# Redesigning a nanobody against 4-oxalocrotonate tautomerase

Our target is 4-oxalocrotonate tautomerase from Gammaproteobacteria: MPIMNIHLIAGAYPDAQIKELLHRCATHYGKVLNSPMERIRVFVDEYRPAMVFVDGKTGAEGAAAAPFFEYIVLEGRPRQEKDDLMTGFTDILEDVLKVTRARIRGACWTVPPEHWGIGGVMASVKRAKEVAARRKAAEQQE

Our starting nanobody, numbered sequentially along its chain, is: QVQLVESGGGLVQVGGSLRLSCVVSGSIFSLGLMGWYRQAPGKRREMVADISYDGRTWYAGSVKGRFTISRDNAKKTSYLQMNNVKPEDTGVYYCRLFQGNSYWGQGTQVTVSS

Folding the sequences together gives this model.
């Protein structure tokens, strides 16, 4: 269920750099969410420079890099966990890719357990105890 | 400090050939995407060709089949072989190194004359 997508310019980063990026993002995700590594998926989507628009022009027109990432958490996670993921993923991209921090963007998407499928079964059913425990914790914060 | 230095520009007749070189010097974490861009008078800078670290290439439609980008990672150099040049190819040619951020050369003038 922790799924992350990282959108990068194709061919800008050697395989070793991408491998480091994937491992560090997956480790950070698992640590913050206290999630088993087996649940974590991290993807890199590559785009030709001509397929990217940044800062008023395409990459084929000389646009600079501006990495973008998206990550999913189930609804009910504490605000602090979502914030820690955002900060840590941004730190990792900055450190691994050597990109100016101000040019990095990320988005956190929350998904209700009723809308998250695991082998064709919704998380609200398959992981009912885990979901109920998170909802109880969230209600106590109010 | 990273510097990119272009060479090989100049005057070339229509239908002729020219080879541009770009050498990367200074301390850099890793070589990444290398490319050639051009700017004609009164126009925006545009991509001519890109080459990835592992040798994948992309070309602007206007130069495809006429220009070839290559690289030599040991020499930290990229090359643009310009064949069958046209008047539209006139402009300042810039090399680019893209590795998280962009680094640009100073530019080298290419002028196609009839």
């Amino acid at each position: 269920m922790p799924i992350m997508n990282i959108h990068l310019i194709a061919g800008a980063y050697p395989d070793a750099q991408i491998k480091e990026l994937l491992h560090r993002c997956a480790t950070h995700y698992g640590k913050v969410l206290n999630s088993p590594m087996e649940r974590i998926r991290v993807f890199v989507d590559e785009y030709r420079p001509a397929m990217v628009f940044v800062d008023g022009k395409t990459g084929a027109e000389g646009a600079a890099a501006a990495p973008f990432f998206e990550y999913i958490v189930l609804e009910g996670r504490p605000r602090q966990e979502k914030d820690d993921l955002m900060t840590g993923f941004t730190d990792i991209l900055e450190d691994v890719l050597k990109v100016t921090r101000a040019r990095i963007r990320g988005a956190c998407w929350t998904v209700p357990p009723e809308h998250w499928g695991i082998g064709g079964v919704m998380a609200s059913v398959k992981r009912a105890k885990e979901v109920a425990a998170r909802r109880k914790a969230a209600e106590q914060q109010e | 400090q990273v510097q990119l230095v272009e060479s090989g520009g100049g005057l070339v007749q229509v239908g002729g050939s020219l080879r541009l070189s770009c050498v990367v010097s200074g301390s850099i974490f890793s070589l990444g995407l290398m490319g050639w861009y051009r700017q004609a008078p009164g126009k925006r800078r545009e991509m001519v060709a890109d080459i990835s670290y592992d040798g994948r290439t992309w070309y602007a439609g206007s130069v495809k089949g006429r220009f070839t980008i290559s690289r030599d990672n040991a020499k930290k150099t990229s090359y643009l072989q310009m064949n069958n040049v046209k008047p539209e190819d006139t402009g300042v040619y810039y090399c680019r190194l893209f590795q998280g951020n962009s680094y640009w050369g100073q530019g080298t003038q290419v002028t196609v004359s009839s």

Nothing here is measured at the bench: every structure and every change in binding is a prediction.

Step 1. We begin with T57I in CDR2 and Q99M in CDR3, and the design ranks higher. The starting nanobody cannot be placed reliably on the target, but this one can. Its M99 grazes target A12, Y13 and L97, while I57 makes no lasting contact. We cannot divide the credit, and both replacements go into the reference, our best design so far.

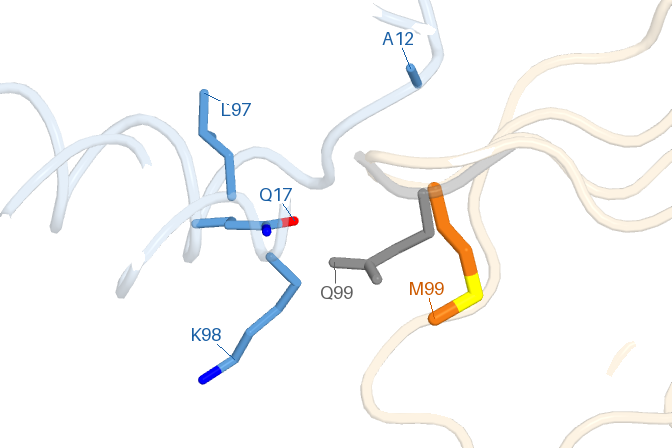
Q99M is shown with target A12, Q17, L97 and K98, the old side chain gray, the new one orange and the target residues blue. Only one of the repeated predictions is pictured each time, with dashes for its possible hydrogen bonds; the text counts only contacts that most of the models share.

Step 2. With N101E in CDR3, the nanobody is predicted to bind more weakly. N101 hydrogen-bonds to the backbone of target K98, and with glutamate the binding mode becomes uncertain. Perhaps the longer, charged side chain cannot stand in for the amide. We keep asparagine.

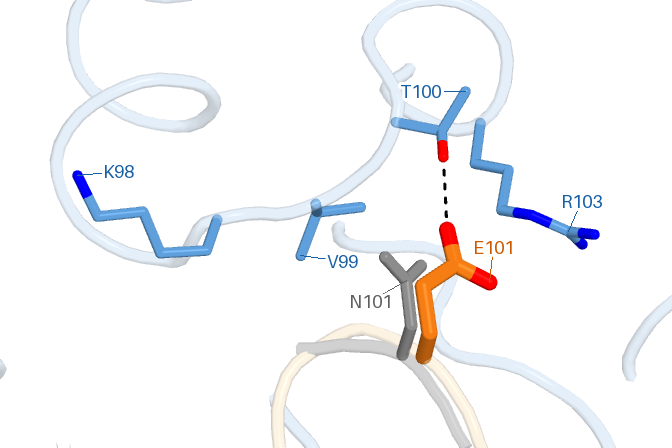
N101E appears beside target K98, V99, T100 and R103.

Step 3. At the same position, N101T ranks far lower than the reference. The arrangement that bonds N101 to target K98 again gives way to an uncertain one. Threonine is neutral, so charge cannot explain both results, and asparagine's reach and shape may be what matters. N101 stays.

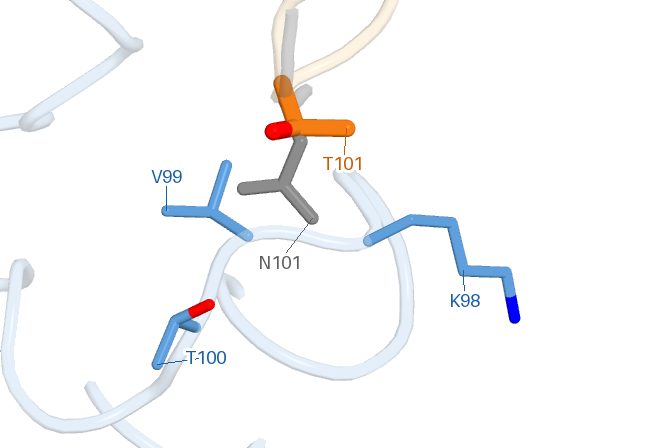
N101T is drawn with target K98, V99 and T100.

Step 4. Next comes S30F in CDR1, which is predicted to bind more tightly. Serine rests only against target P14, whereas the ring also reaches Y13, Q17, L97 and K98, plausibly burying more nonpolar surface. Elsewhere, binder R96 gains a hydrogen bond to the backbone of target G62. Binder F29 leaves target Q17, and binder Y53 and N101 lose their bonds to the target backbone at Y13 and K98. F30 joins the reference.

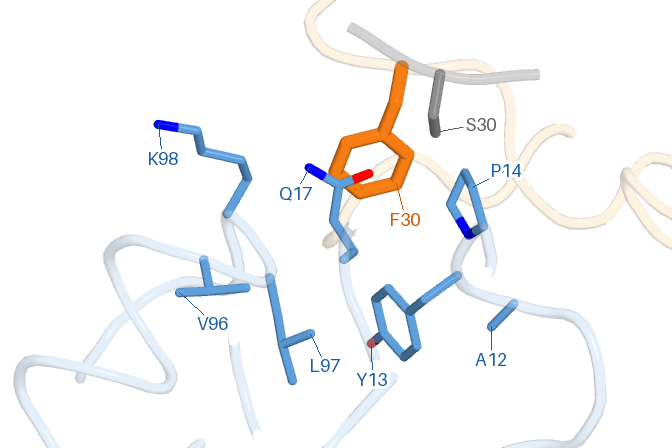
S30F is shown among target Y13, P14, Q17, L97 and K98.

Step 5. We combine I28V, F30S, I57T and N101E, and the design ranks far lower, with no dependable placement. Neither isoleucine has a steady contact to lose. However, we remove both the F30 ring and N101, which now hydrogen-bonds to target T100 and its backbone. N101E is unfavorable alone in step 2, so it probably contributes. The reference stands.

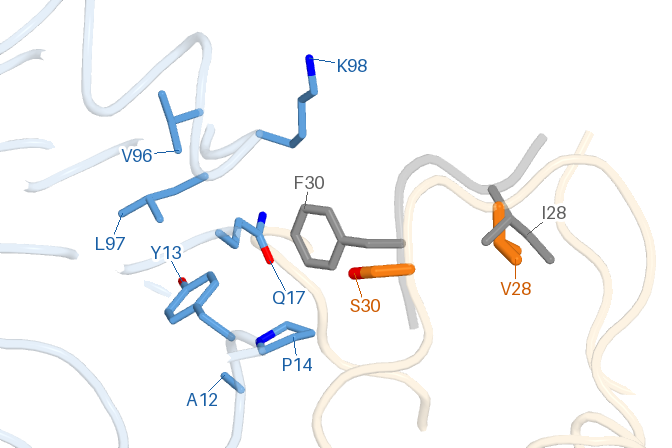
F30S and I28V appear with target Y13, P14, Q17, L97 and K98.

Step 6. Together, F29Y, Y53W, R56K and S102Q give a design predicted to bind better. In CDR2, Y53 lies against target P14, while the larger W53 covers G11, P14 and D15, and its backbone hydrogen-bonds to that of G11. In CDR3, S102 only brushes target A64, but the longer Q102 rests against it and bonds to the backbone of G62. Position 29 stays against target K98.

These gains apparently outweigh the loss of R56's salt bridge to target E46 and of binder R96's contacts with target G62 and A63. No replacement is isolated, and we carry all four forward.

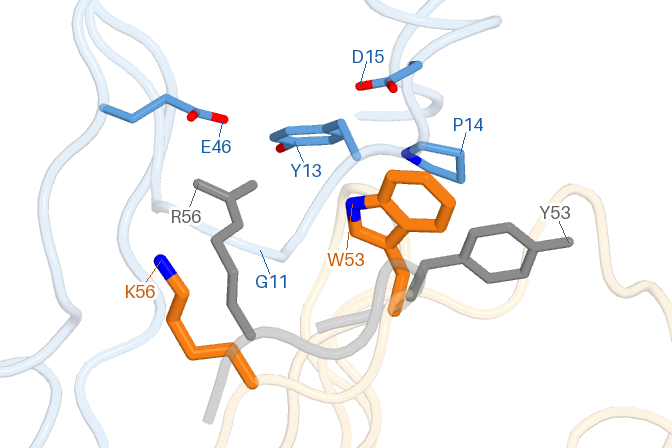
Y53W and R56K are drawn with target G11, Y13, P14, D15 and E46.

Step 7. In CDR1 we try F30Y with L33V, and the pair is predicted to bind much more weakly. The variant has no reliable pose, so we reason from the reference. Tyrosine adds a hydroxyl to a ring nestled among target Y13, P14 and L97, and valine shortens a side chain lying on target G11 and A12. Either could disturb the fit, and we keep neither.

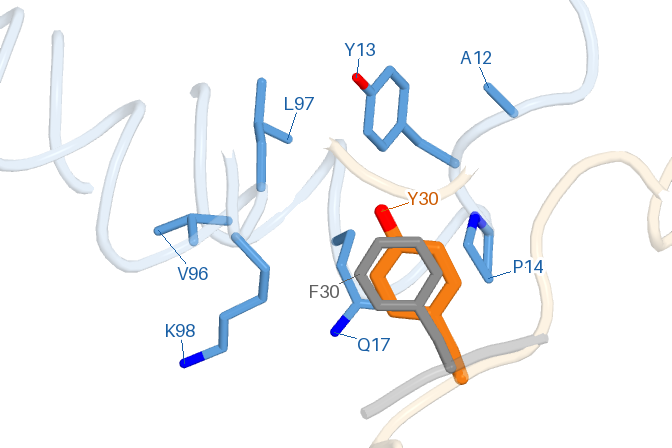
F30Y, laid onto the earlier design's pose, is shown with target Y13, P14, Q17, L97 and K98.

Step 8. The set D50N, W53F, F98I and G100N ranks far lower, and its position on the target is unclear. D50 and G100 make only glancing contacts in the reference. But W53 covers target G11, P14 and D15, and F98 covers target I9, A12 and A65, so shrinking both aromatics may cost packing. We discard the set.

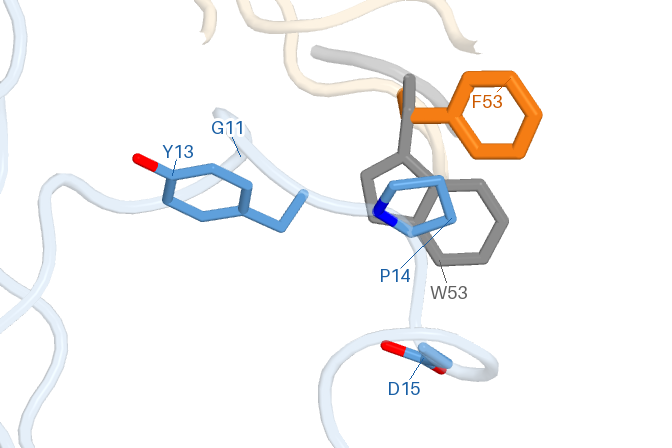
W53F appears beside target G11, Y13, P14 and D15.

Step 9. With Y29F, F30S, N101E and Q102Y, the nanobody is predicted to bind far worse, and no convincing complex emerges. Besides trimming CDR1, we remove the CDR3 amides that bond to target T100 and G62. That is a plausible cost, though we cannot separate it from the others. The reference is unchanged.

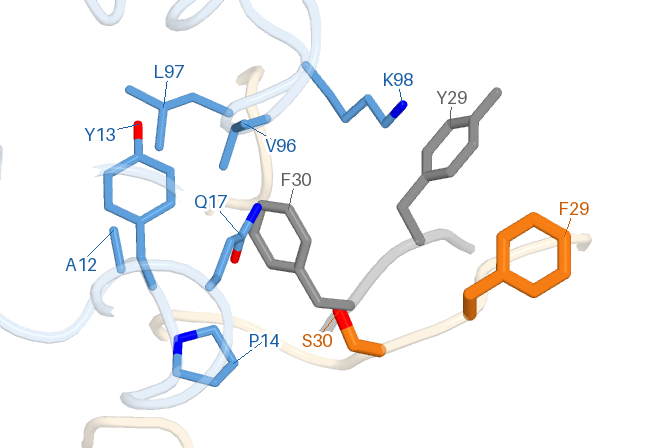
F30S and Y29F are drawn with target Y13, P14, Q17, L97 and K98.

Step 10. Now come W53S and Q102S, which rank far lower and leave the docking uncertain. Serine is probably too small to replace tryptophan across target G11, P14 and D15, or to reach target G62 as glutamine does. We retain W53 and Q102.

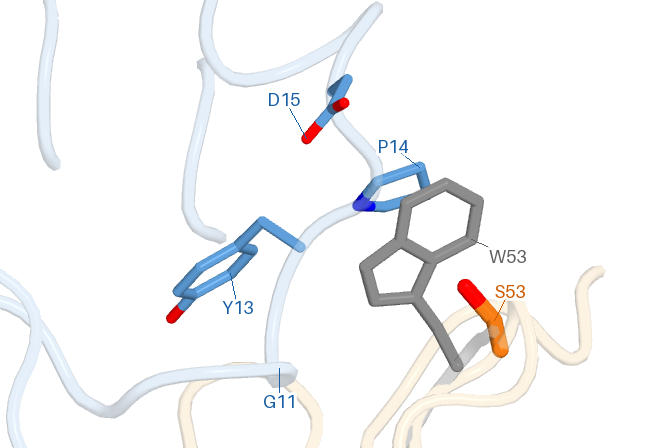
W53S is shown with target G11, Y13, P14 and D15.

Step 11. On its own, D50A in CDR2 is predicted to bind worse. Aspartate grazes target P49, alanine has no stable contact, and binder R96 regains a hydrogen bond to the backbone of target A63. These contacts do not explain the decline. D50 remains.

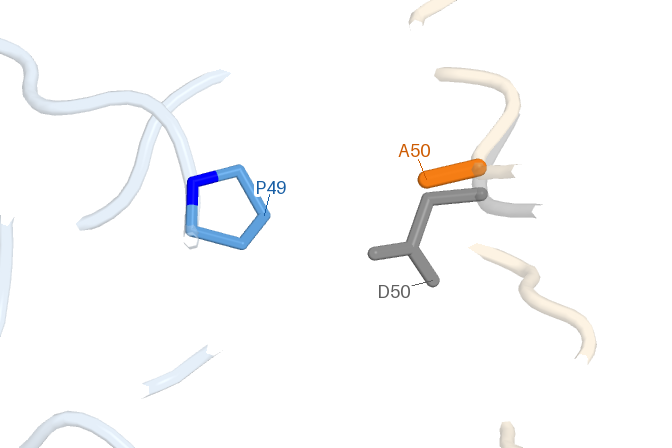
D50A appears next to target P49.

Step 12. Pairing F30S with L31M, we get a design predicted to bind more tightly. The ring's broad packing shrinks to a light touch on target P14, and position 31 has no steady contact before or after. Meanwhile, binder Y29 gains a hydrogen bond to the backbone of target L97. CDR1 may settle differently, but since phenylalanine beats serine in step 4, we cannot credit serine alone. Both replacements enter the reference.

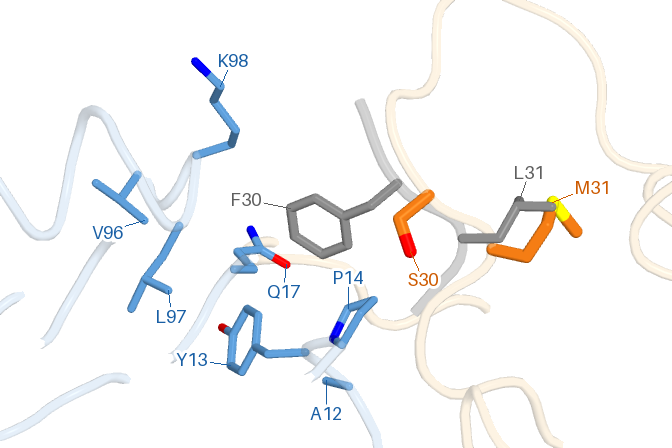
F30S and L31M are shown among target Y13, P14, Q17, L97 and K98.

Step 13. Y29G with L33M ranks far lower, without a trustworthy pose. In the reference, Y29 lies against target Q17 and K98 and hydrogen-bonds to Q17 and the L97 backbone. Glycine removes that side chain and may loosen the loop, while methionine may fit target G11 and A12 less neatly than leucine. We adopt neither.

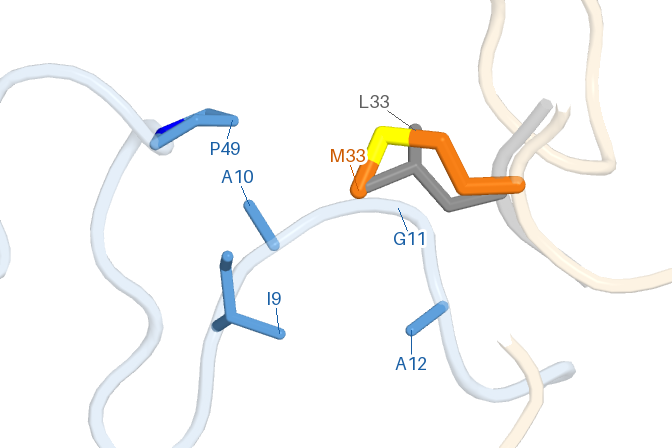
L33M is drawn with target I9, A10, G11, A12 and P49.

Step 14. When we make Y29Q and W53F, the design is predicted to bind much more weakly. Q29 holds none of tyrosine's contacts. F53 keeps the backbone bond to target G11 and packing on G11, Y13 and P14, but loses D15 and the hydrogen bond to the Y13 backbone, consistent with its lacking tryptophan's ring NH. Binder W58 also comes away from target A10. The reference holds.

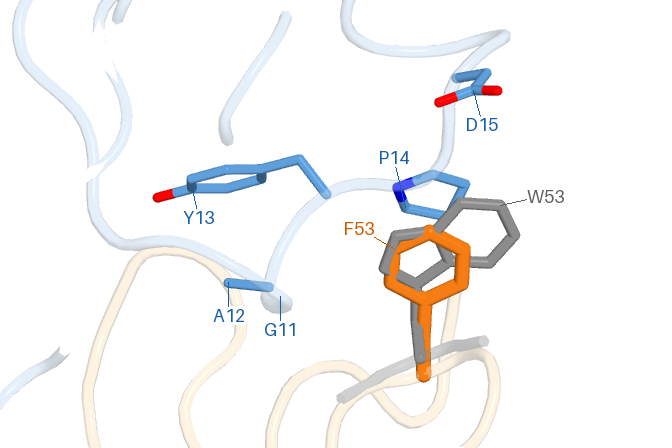
W53F appears with target G11, A12, Y13, P14 and D15.

Step 15. The CDR1 pair Y29R and S30T ranks lower. Neither new residue keeps a steady contact, so we lose tyrosine's hold on target Q17, L97 and K98, and serine's brush with P14. Arginine's positive charge may also be unwelcome near target K98. We stay with Y29 and S30.

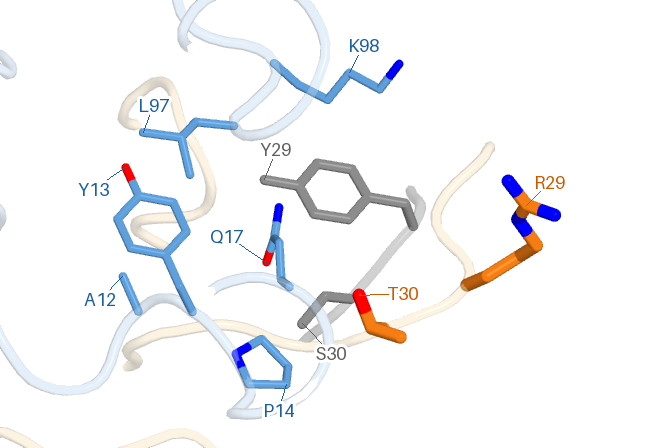
Y29R and S30T are shown with target P14, Q17, L97 and K98.

Step 16. With G32V in CDR1, the nanobody is predicted to bind far worse and cannot be placed with confidence. Glycine just touches target G11 and A12. A branched side chain could crowd that loop or strain the nanobody's own backbone, so we keep G32.

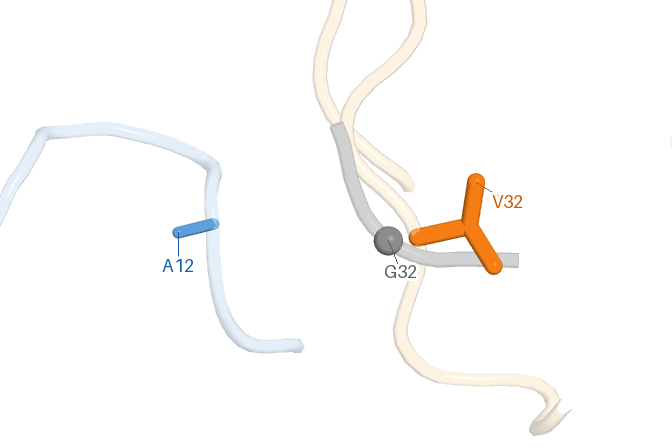
G32V is drawn beside target A12.

Our best design is therefore the reference from step 12, which ranks far higher than the start and has a confidently predicted interface. It carries F29Y, L31M, Y53W, R56K, T57I, Q99M and S102Q: QVQLVESGGGLVQVGGSLRLSCVVSGSIYSMGLMGWYRQAPGKRREMVADISWDGKIWYAGSVKGRFTISRDNAKKTSYLQMNNVKPEDTGVYYCRLFMGNQYWGQGTQVTVSS

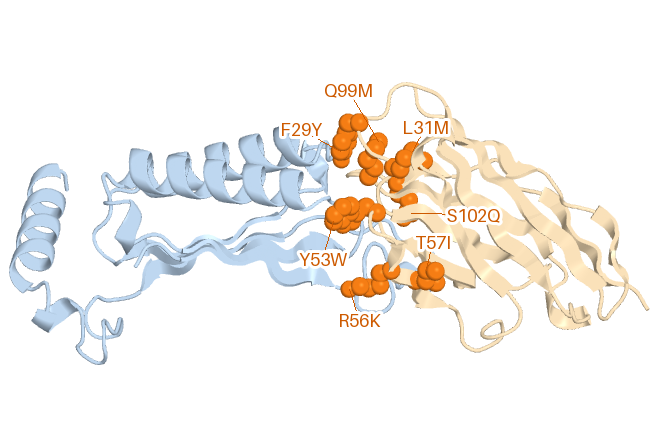
The whole final complex shows the target in pale blue and the nanobody in pale orange, with side chains that differ from the start as orange spheres.

So what does this target want? The predictions favor aromatic and nonpolar side chains around its I9 to D15 stretch. Binder W53 supplies both a broad ring and hydrogen bonds, with L33, W58, F98 and the small S52 packing alongside. Tyrosine at binder position 29 likewise combines packing and hydrogen bonding, across target Q17, L97 and K98.

In CDR3, the predictions favor neutral amides: N101 for target T100, and Q102 for target G62 and A64. Framework residues Y37, M47 and W104 meet target G59, A60 and G62, although no step tests them.

Single replacements argue against valine at binder position 32, alanine at 50, and glutamate or threonine at 101. Combined replacements suggest, less directly, that we should avoid giving up Y29, L33, W53 or F98. A ring at position 30 is predicted to help in one setting, but the top-ranked design does without it, so we should judge that position together with its neighbors.